The target was a bacterial AraC effector-binding domain-containing protein.

Target sequence: MARIAEIMIKQLPEQHMLTIRRTINFFEEYTDFMGEAIRTILQHIEENEAWPSSGPIVCFYNMDLENLAVEIGFVTPRPIEPSNAVQSVTLPIRKVALTIDRGPYEEQDPTLEALMKWIPEHGYEACGGIYYHYLNGEDQPEQDYLTEMFLPIKSS

Starting minibinder sequence: MRLTKEEMWKILEEMVDMFVEAKTDEERAEVRKKVIELMKEKGFPKFLSKPAGAILIAMATLLAIVKRGPDDYSEPSELQLKMILGKRGLNQ

In silico complex, binder last:
Amino acid sequence: MARIAEIMIKQLPEQHMLTIRRTINFFEEYTDFMGEAIRTILQHIEENEAWPSSGPIVCFYNMDLENLAVEIGFVTPRPIEPSNAVQSVTLPIRKVALTIDRGPYEEQDPTLEALMKWIPEHGYEACGGIYYHYLNGEDQPEQDYLTEMFLPIKSS
Amino acid sequence: MRLTKEEMWKILEEMVDMFVEAKTDEERAEVRKKVIELMKEKGFPKFLSKPAGAILIAMATLLAIVKRGPDDYSEPSELQLKMILGKRGLNQ
């Protein structure tokens, strides 16, 4: 199970998202935060008579496990009003370095390492966090999980 | 049985140490297999969601790059260092 695509530069379009962002202790809070956030955002989408455009996107703004800055959300086809718990954001057009991993989530680190090395080797700097876009659901066998992994970049 | 925060930190240190000793892509692939076995032995899939386990391994990999120090293939970028060392990330 491994990276199944060449690392490529992609211009992501303007994206409307509903998100929840928190700074958490990874060991104490990550699993509960992710589950509760997904449920809350999907409920909010349903209450606004809409559907998510794809699976969840998770962004890590640092890797400090004691103070992990993490944001999770869903792309929506149009802006949706925020709630007390859920932010409504519109992300501008972004250049990213992107690839796709197929397989169990715990085997994705070589793909992340490849991205992190590729970026400076090709004259870019990462400039927006580490993104995981879970393209299909956990109702698939683990060997068939598809995760799009990307980092926003700029020229060095 | 639940793992404490302190026990999880010790497991992370073991993972980092294994990755630090790996000098080639082949050695790193072998370390990853051992790390997955270690996580299964310690019960990580039962205590953490699978995406959480993936993040823990990614952190160990990045921390190992920092601990090895500079070389042509492993020198971390300024951004990687900021993310690993817990300084303000990319939001500035």

Every structure and every effect on binding here was computed, a judgment from modelling the interface rather than a measurement.

## Variant 1: R28Q/R32A

As I read the prediction, R28Q/R32A was a loss for binding against the starting design, our first baseline. It removed two positive charges from the binder's second helix, which may have cost attraction to acidic target residues. Neither design was placed reliably on the target, though, so I had no contacts to check that against.

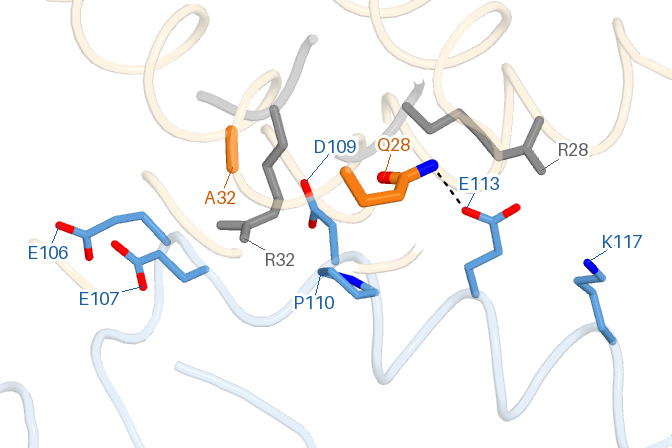
R28Q/R32A near target Glu106, Asp109 and Glu113, with old side chains in gray, new ones in orange and target residues in blue. Each close-up shows one of several predicted models, with close polar atoms joined by dashes; the text follows the consensus of the predictions, so the two can differ.

## Variant 2: R32A/A52R

For R32A/A52R, the computed call was weaker binding than the baseline. The binder again gave up Arg32, while a long, charged arginine replaced little Ala52 in helix 3. Net charge was preserved, so that alone could not account for the decline, and the docking remained too uncertain to explain it.

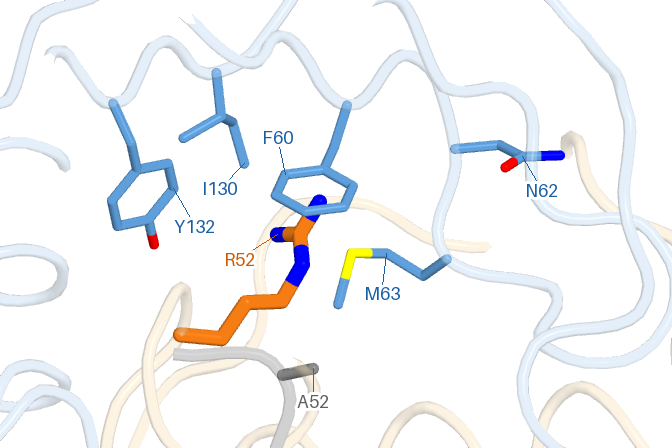
A52R, with the old binder laid onto the new pose, near target Phe60, Met63 and Tyr132.

## Variant 3: A54G

According to the prediction, the A54G variant bound the target far better than the baseline. With one methyl group gone from helix 3, the binder took up a well-defined position, its Gly54 just grazing target Tyr105 and Glu106. Glycine usually destabilizes a helix, so I inferred that space mattered more here: even alanine may have held the surfaces apart. This became the baseline.

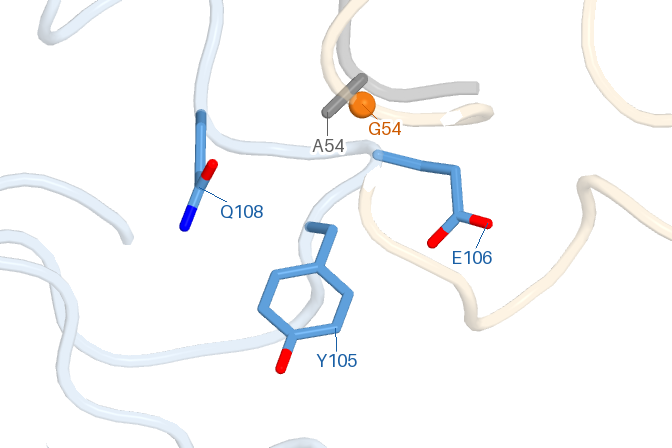
A54G beside target Tyr105, Glu106 and Gln108.

## Variant 4: R32I

The R32I variant showed sharply reduced binding in the model. Binder Arg32 had formed a salt bridge with target Asp109, hydrogen-bonded to the backbone of Glu106 and rested against Glu107. Isoleucine offered that acidic patch neither a charge nor a side-chain donor, which probably explains why the binder no longer docked convincingly.

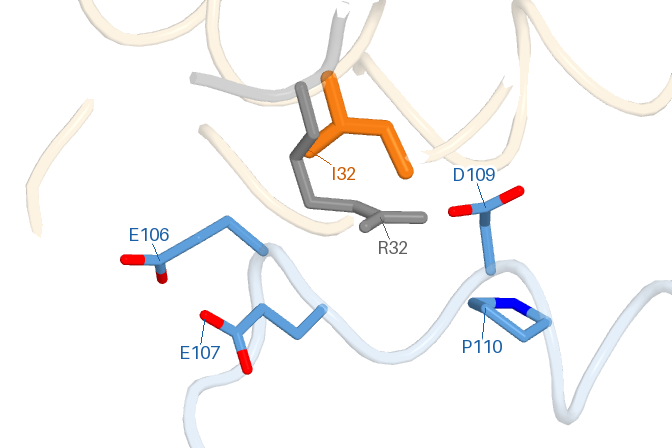
R32I near target Glu106, Glu107, Asp109 and Pro110.

## Variant 5: I36L/S49T

The next change was I36L/S49T, and the predicted outcome was a decline. Binder Leu36 lay against target Glu106, as isoleucine had. In the binder's loop, Ser49 had hydrogen-bonded to target Glu142 and, through backbone, to Glu106, whereas Thr49 found no lasting partner, and the binder shifted. I suspected the threonine, although this pair could not separate the effects.

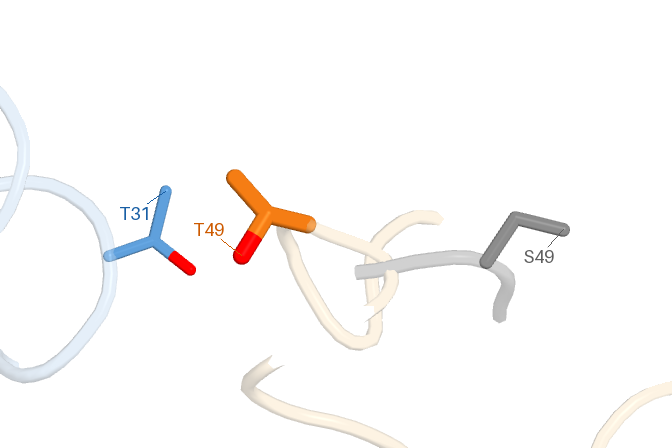
S49T, with the old binder laid onto the new pose, near target Thr31.

## Variant 6: M59F

M59F left the binder's modelled hold looser than the baseline's. In helix 3, Met59 had nestled against target Met63 and Leu65; phenylalanine kept both and also reached Phe60. Elsewhere, however, binder Arg32 and Ser49 lost hydrogen bonds, and Arg28 came near the like charge of target Lys117. The rigid ring may have gained local contact at the expense of the wider fit.

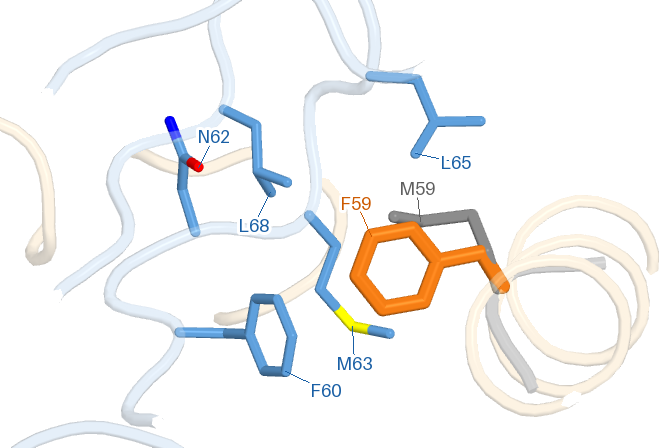
M59F among target Phe60, Met63 and Leu65.

## Variant 7: R32N

To my eye, the prediction made R32N a heavy loss for binding. Asparagine can donate hydrogen bonds, but it is short and neutral, no replacement for binder Arg32 in a salt bridge with target Asp109. As with isoleucine, no dependable pose emerged, suggesting that this position needed reach and positive charge beyond mere polarity.

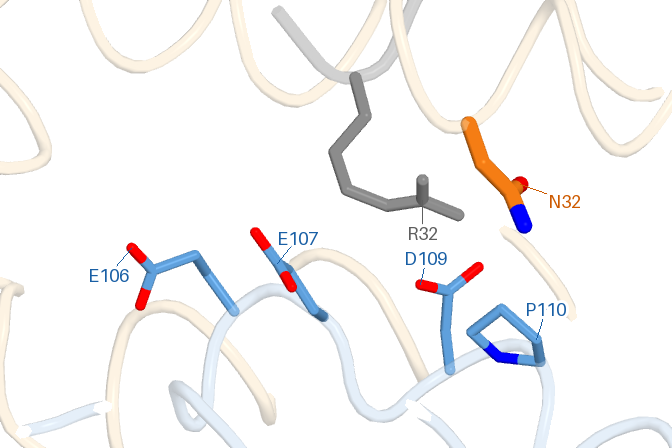
R32N near target Glu106, Glu107, Asp109 and Pro110.

## Variant 8: S49T

For S49T alone, the computed call was much weaker binding than the baseline. Binder Ser49 had linked to target Glu106 and Glu142; now the whole placement became uncertain. Threonine keeps the hydroxyl but adds a branching methyl, which may have crowded or reshaped the loop. That supported my suspicion about variant 5, though the contacts did not explain the milder loss alongside I36L.

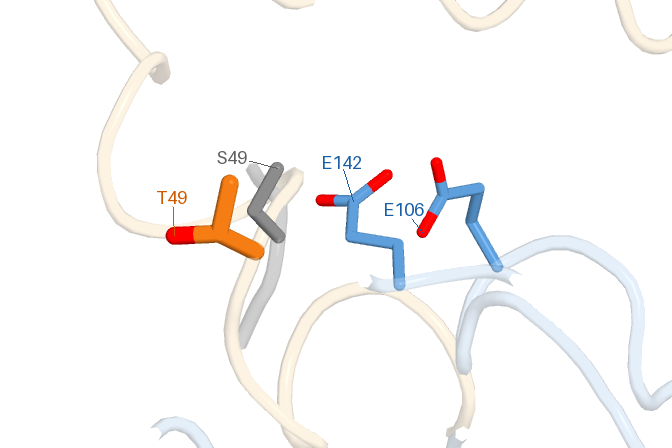
S49T with target Glu106 and Glu142.

## Variant 9: L79S/M83L

By the prediction, the L79S/M83L variant bound worse than the baseline. In helix 4, binder Leu79 had covered target Met116, Ile119, Pro120 and Ala126; serine instead hydrogen-bonded to Glu125 and the Ala126 backbone. Binder Leu83 kept methionine's contact with target Ile130 and added a backbone hydrogen bond with Met63, but lost Met116. Perhaps the new bonds could not repay the lost hydrophobic burial, although binder Ser49 also lost its hydrogen bonds.

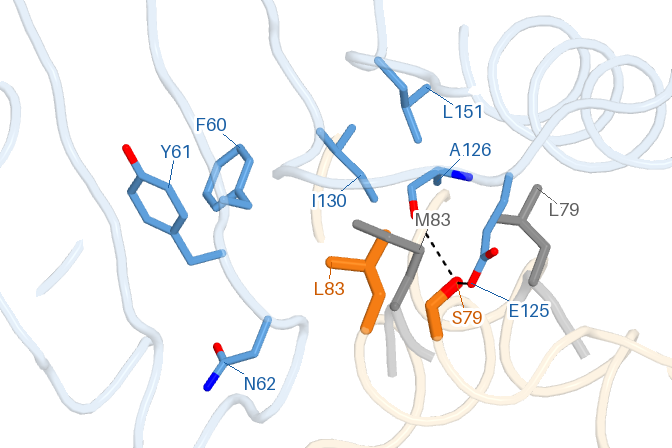
L79S/M83L near target Asn62, Glu125, Ala126 and Ile130.

## Variant 10: I55V/I65K

The I55V/I65K variant showed essentially unchanged predicted binding. In helix 3, the smaller Val55 kept target Phe26 and Phe60 but no longer reached Tyr132, while binder Lys65 only brushed target Glu113, where isoleucine had rested. Putting opposite charges nearby had not produced a salt bridge there. New contacts elsewhere may have offset the losses, and the baseline stayed.

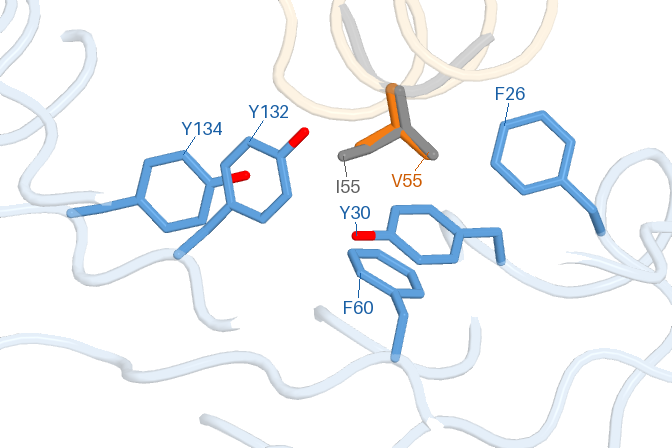
I55V among target Phe26, Phe60 and Tyr132.

## Variant 11: G53R

The binder then received G53R, and the computed outcome was an improvement. Gly53 in helix 3 had scarcely met target Glu106; arginine lay against it and formed a salt bridge. Binder Arg32 lost its hydrogen bond to that glutamate's backbone, but the added charge pairing apparently outweighed this. G53R joined A54G in the baseline.

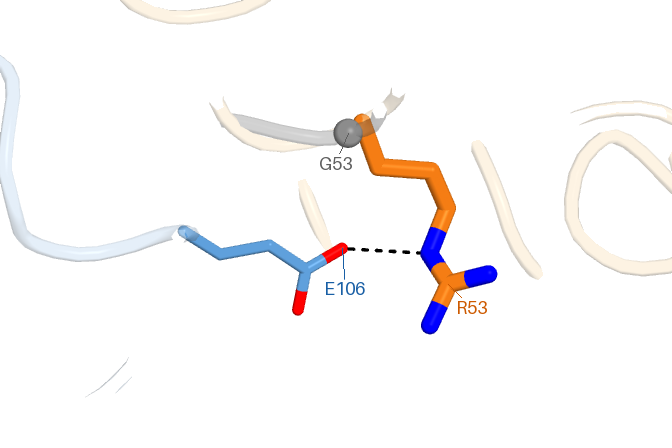
G53R beside target Glu106.

## Variant 12: L48I/L56Y

L48I/L56Y left the predicted hold about as it was. In the binder's loop, Ile48 gave up leucine's contact with target Phe26 and only skimmed Phe27 and Thr31. In helix 3, Tyr56 sat against target Phe26 and Phe27 just as leucine had, suggesting that those rings accepted another large side chain. Neither substitution was carried forward.

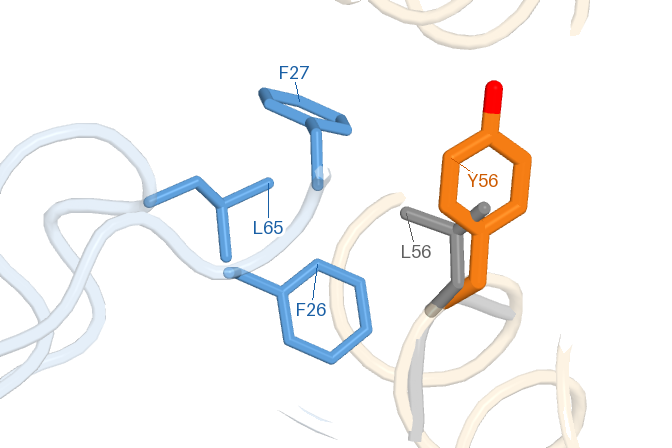
L56Y near target Phe26, Phe27 and Leu65.

## Variant 13: I55M/S74D

The way I saw it, I55M/S74D was a non-event for modelled binding. Although the binder shifted, flexible Met55 met the same target aromatics as isoleucine: Phe26, Phe60 and Tyr132. Binder Ser74, in a loop, had hardly reached target Pro120 and Glu121, so probably little was lost when aspartate made no stable contact. The baseline stood.

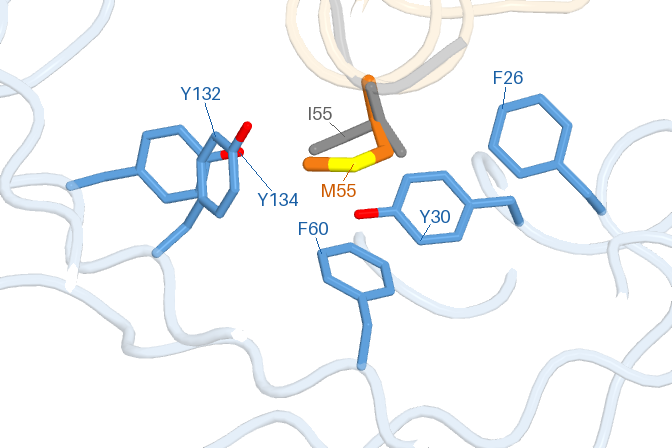
I55M among target Phe26, Phe60 and Tyr132.

## Variant 14: A58T/E75W

For A58T/E75W, the computed call was improved binding over the baseline. In helix 3, Thr58 kept alanine's contact with target Asp109 and extended to Leu112. Binder Glu75 had lacked a regular partner, but tryptophan in that loop spread across target Glu113, Met116 and Lys117. Both plausibly buried more surface, so I could credit neither alone. Both entered the baseline.

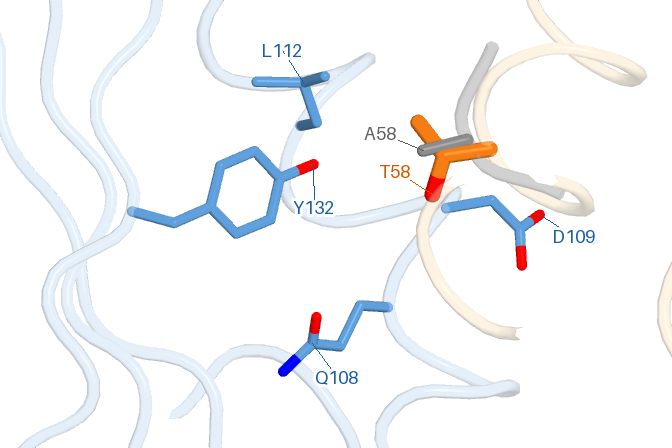
A58T near target Gln108, Asp109, Leu112 and Tyr132.

## Variant 15: L56G/R88K

The model had the L56G/R88K variant binding far worse than the baseline. Binder Leu56 had pressed against target Phe26 and Phe27, whereas glycine made only glancing contact with Phe26. Near the binder's tail, Lys88 lost arginine's faint touch on target Glu66, and the whole binder moved. My inference, with the substitutions untested separately, was that glycine left a hydrophobic gap and perhaps loosened helix 3.

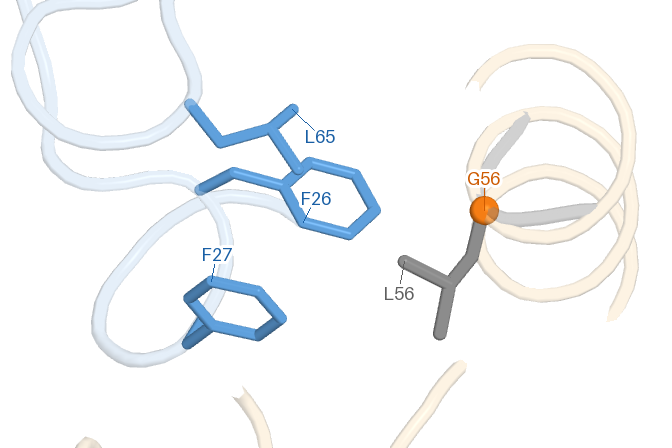
L56G near target Phe26, Phe27 and Leu65.

## Variant 16: P76L/M83N

The P76L/M83N variant showed improved binding in the prediction. Leu76, in a binder loop, lightly met target Met116, where proline had made no consistent contact. Binder Asn83 lost methionine's contact with target Ile130, but kept Asn62 and the backbone-to-backbone hydrogen bond with Met63, and added one with Asp64. Binder Ile84 also settled against target Met63. Since those bonds used main-chain atoms, either substitution may have helped by seating helix 4 differently. Both were kept.

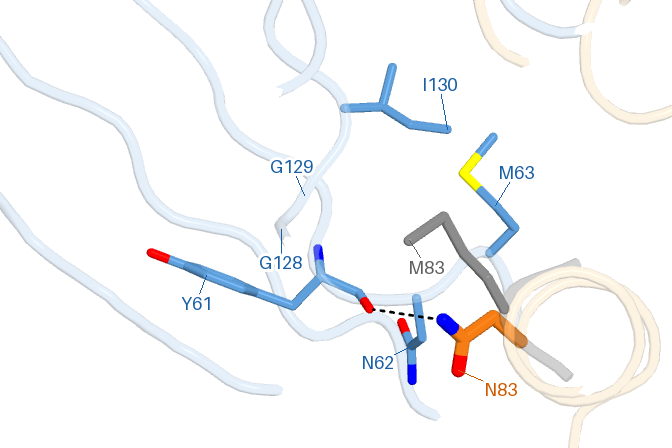
M83N near target Asn62, Met63 and Ile130.

## What this target wants

That variant was the best overall, predicted to bind far better than the start, with a confidently modelled interface. It carried G53R/A54G/A58T/E75W/P76L/M83N.

Final sequence: MRLTKEEMWKILEEMVDMFVEAKTDEERAEVRKKVIELMKEKGFPKFLSKPARGILITMATLLAIVKRGPDDYSWLSELQLKNILGKRGLNQ

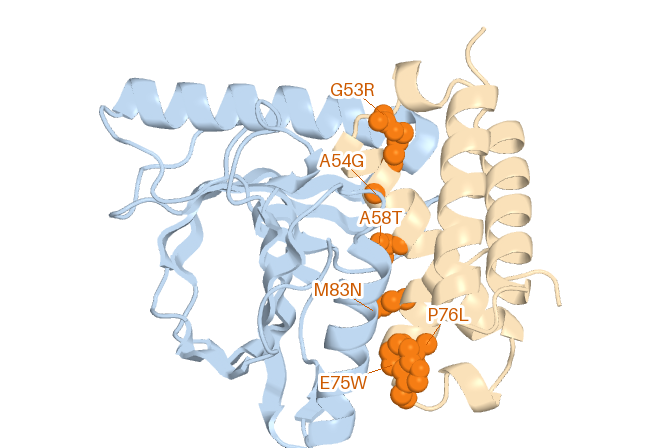
The whole final complex, with the target in pale blue, the binder in pale orange and side chains that differ from the start as orange spheres.

So what should you take away? First, the predictions favored close approach and positive charge at the target's acidic stretch. That meant glycine at binder position 54, Arg53 paired with target Glu106, and binder Arg32 and Arg28 paired with target Asp109, the latter also with Glu113.

Second, they favored substantial hydrophobic side chains along helix 3. Binder position 55 took isoleucine or methionine against target Phe26, Phe60 and Tyr132, and tolerated valine. Position 56 took leucine or tyrosine against target Phe26 and Phe27, and position 59 preferred methionine against target Met63 and Leu65. The pairs Thr58 with Trp75, and Leu76 with Asn83, extended the binder's packing and backbone hydrogen bonding.

Finally, they favored keeping binder Ser49, which ended up against target Thr31. What they advised against was threonine there, a neutral replacement for Arg32, phenylalanine at 59 and, judging from paired substitutions only, cutting back the leucines at 56 and 79.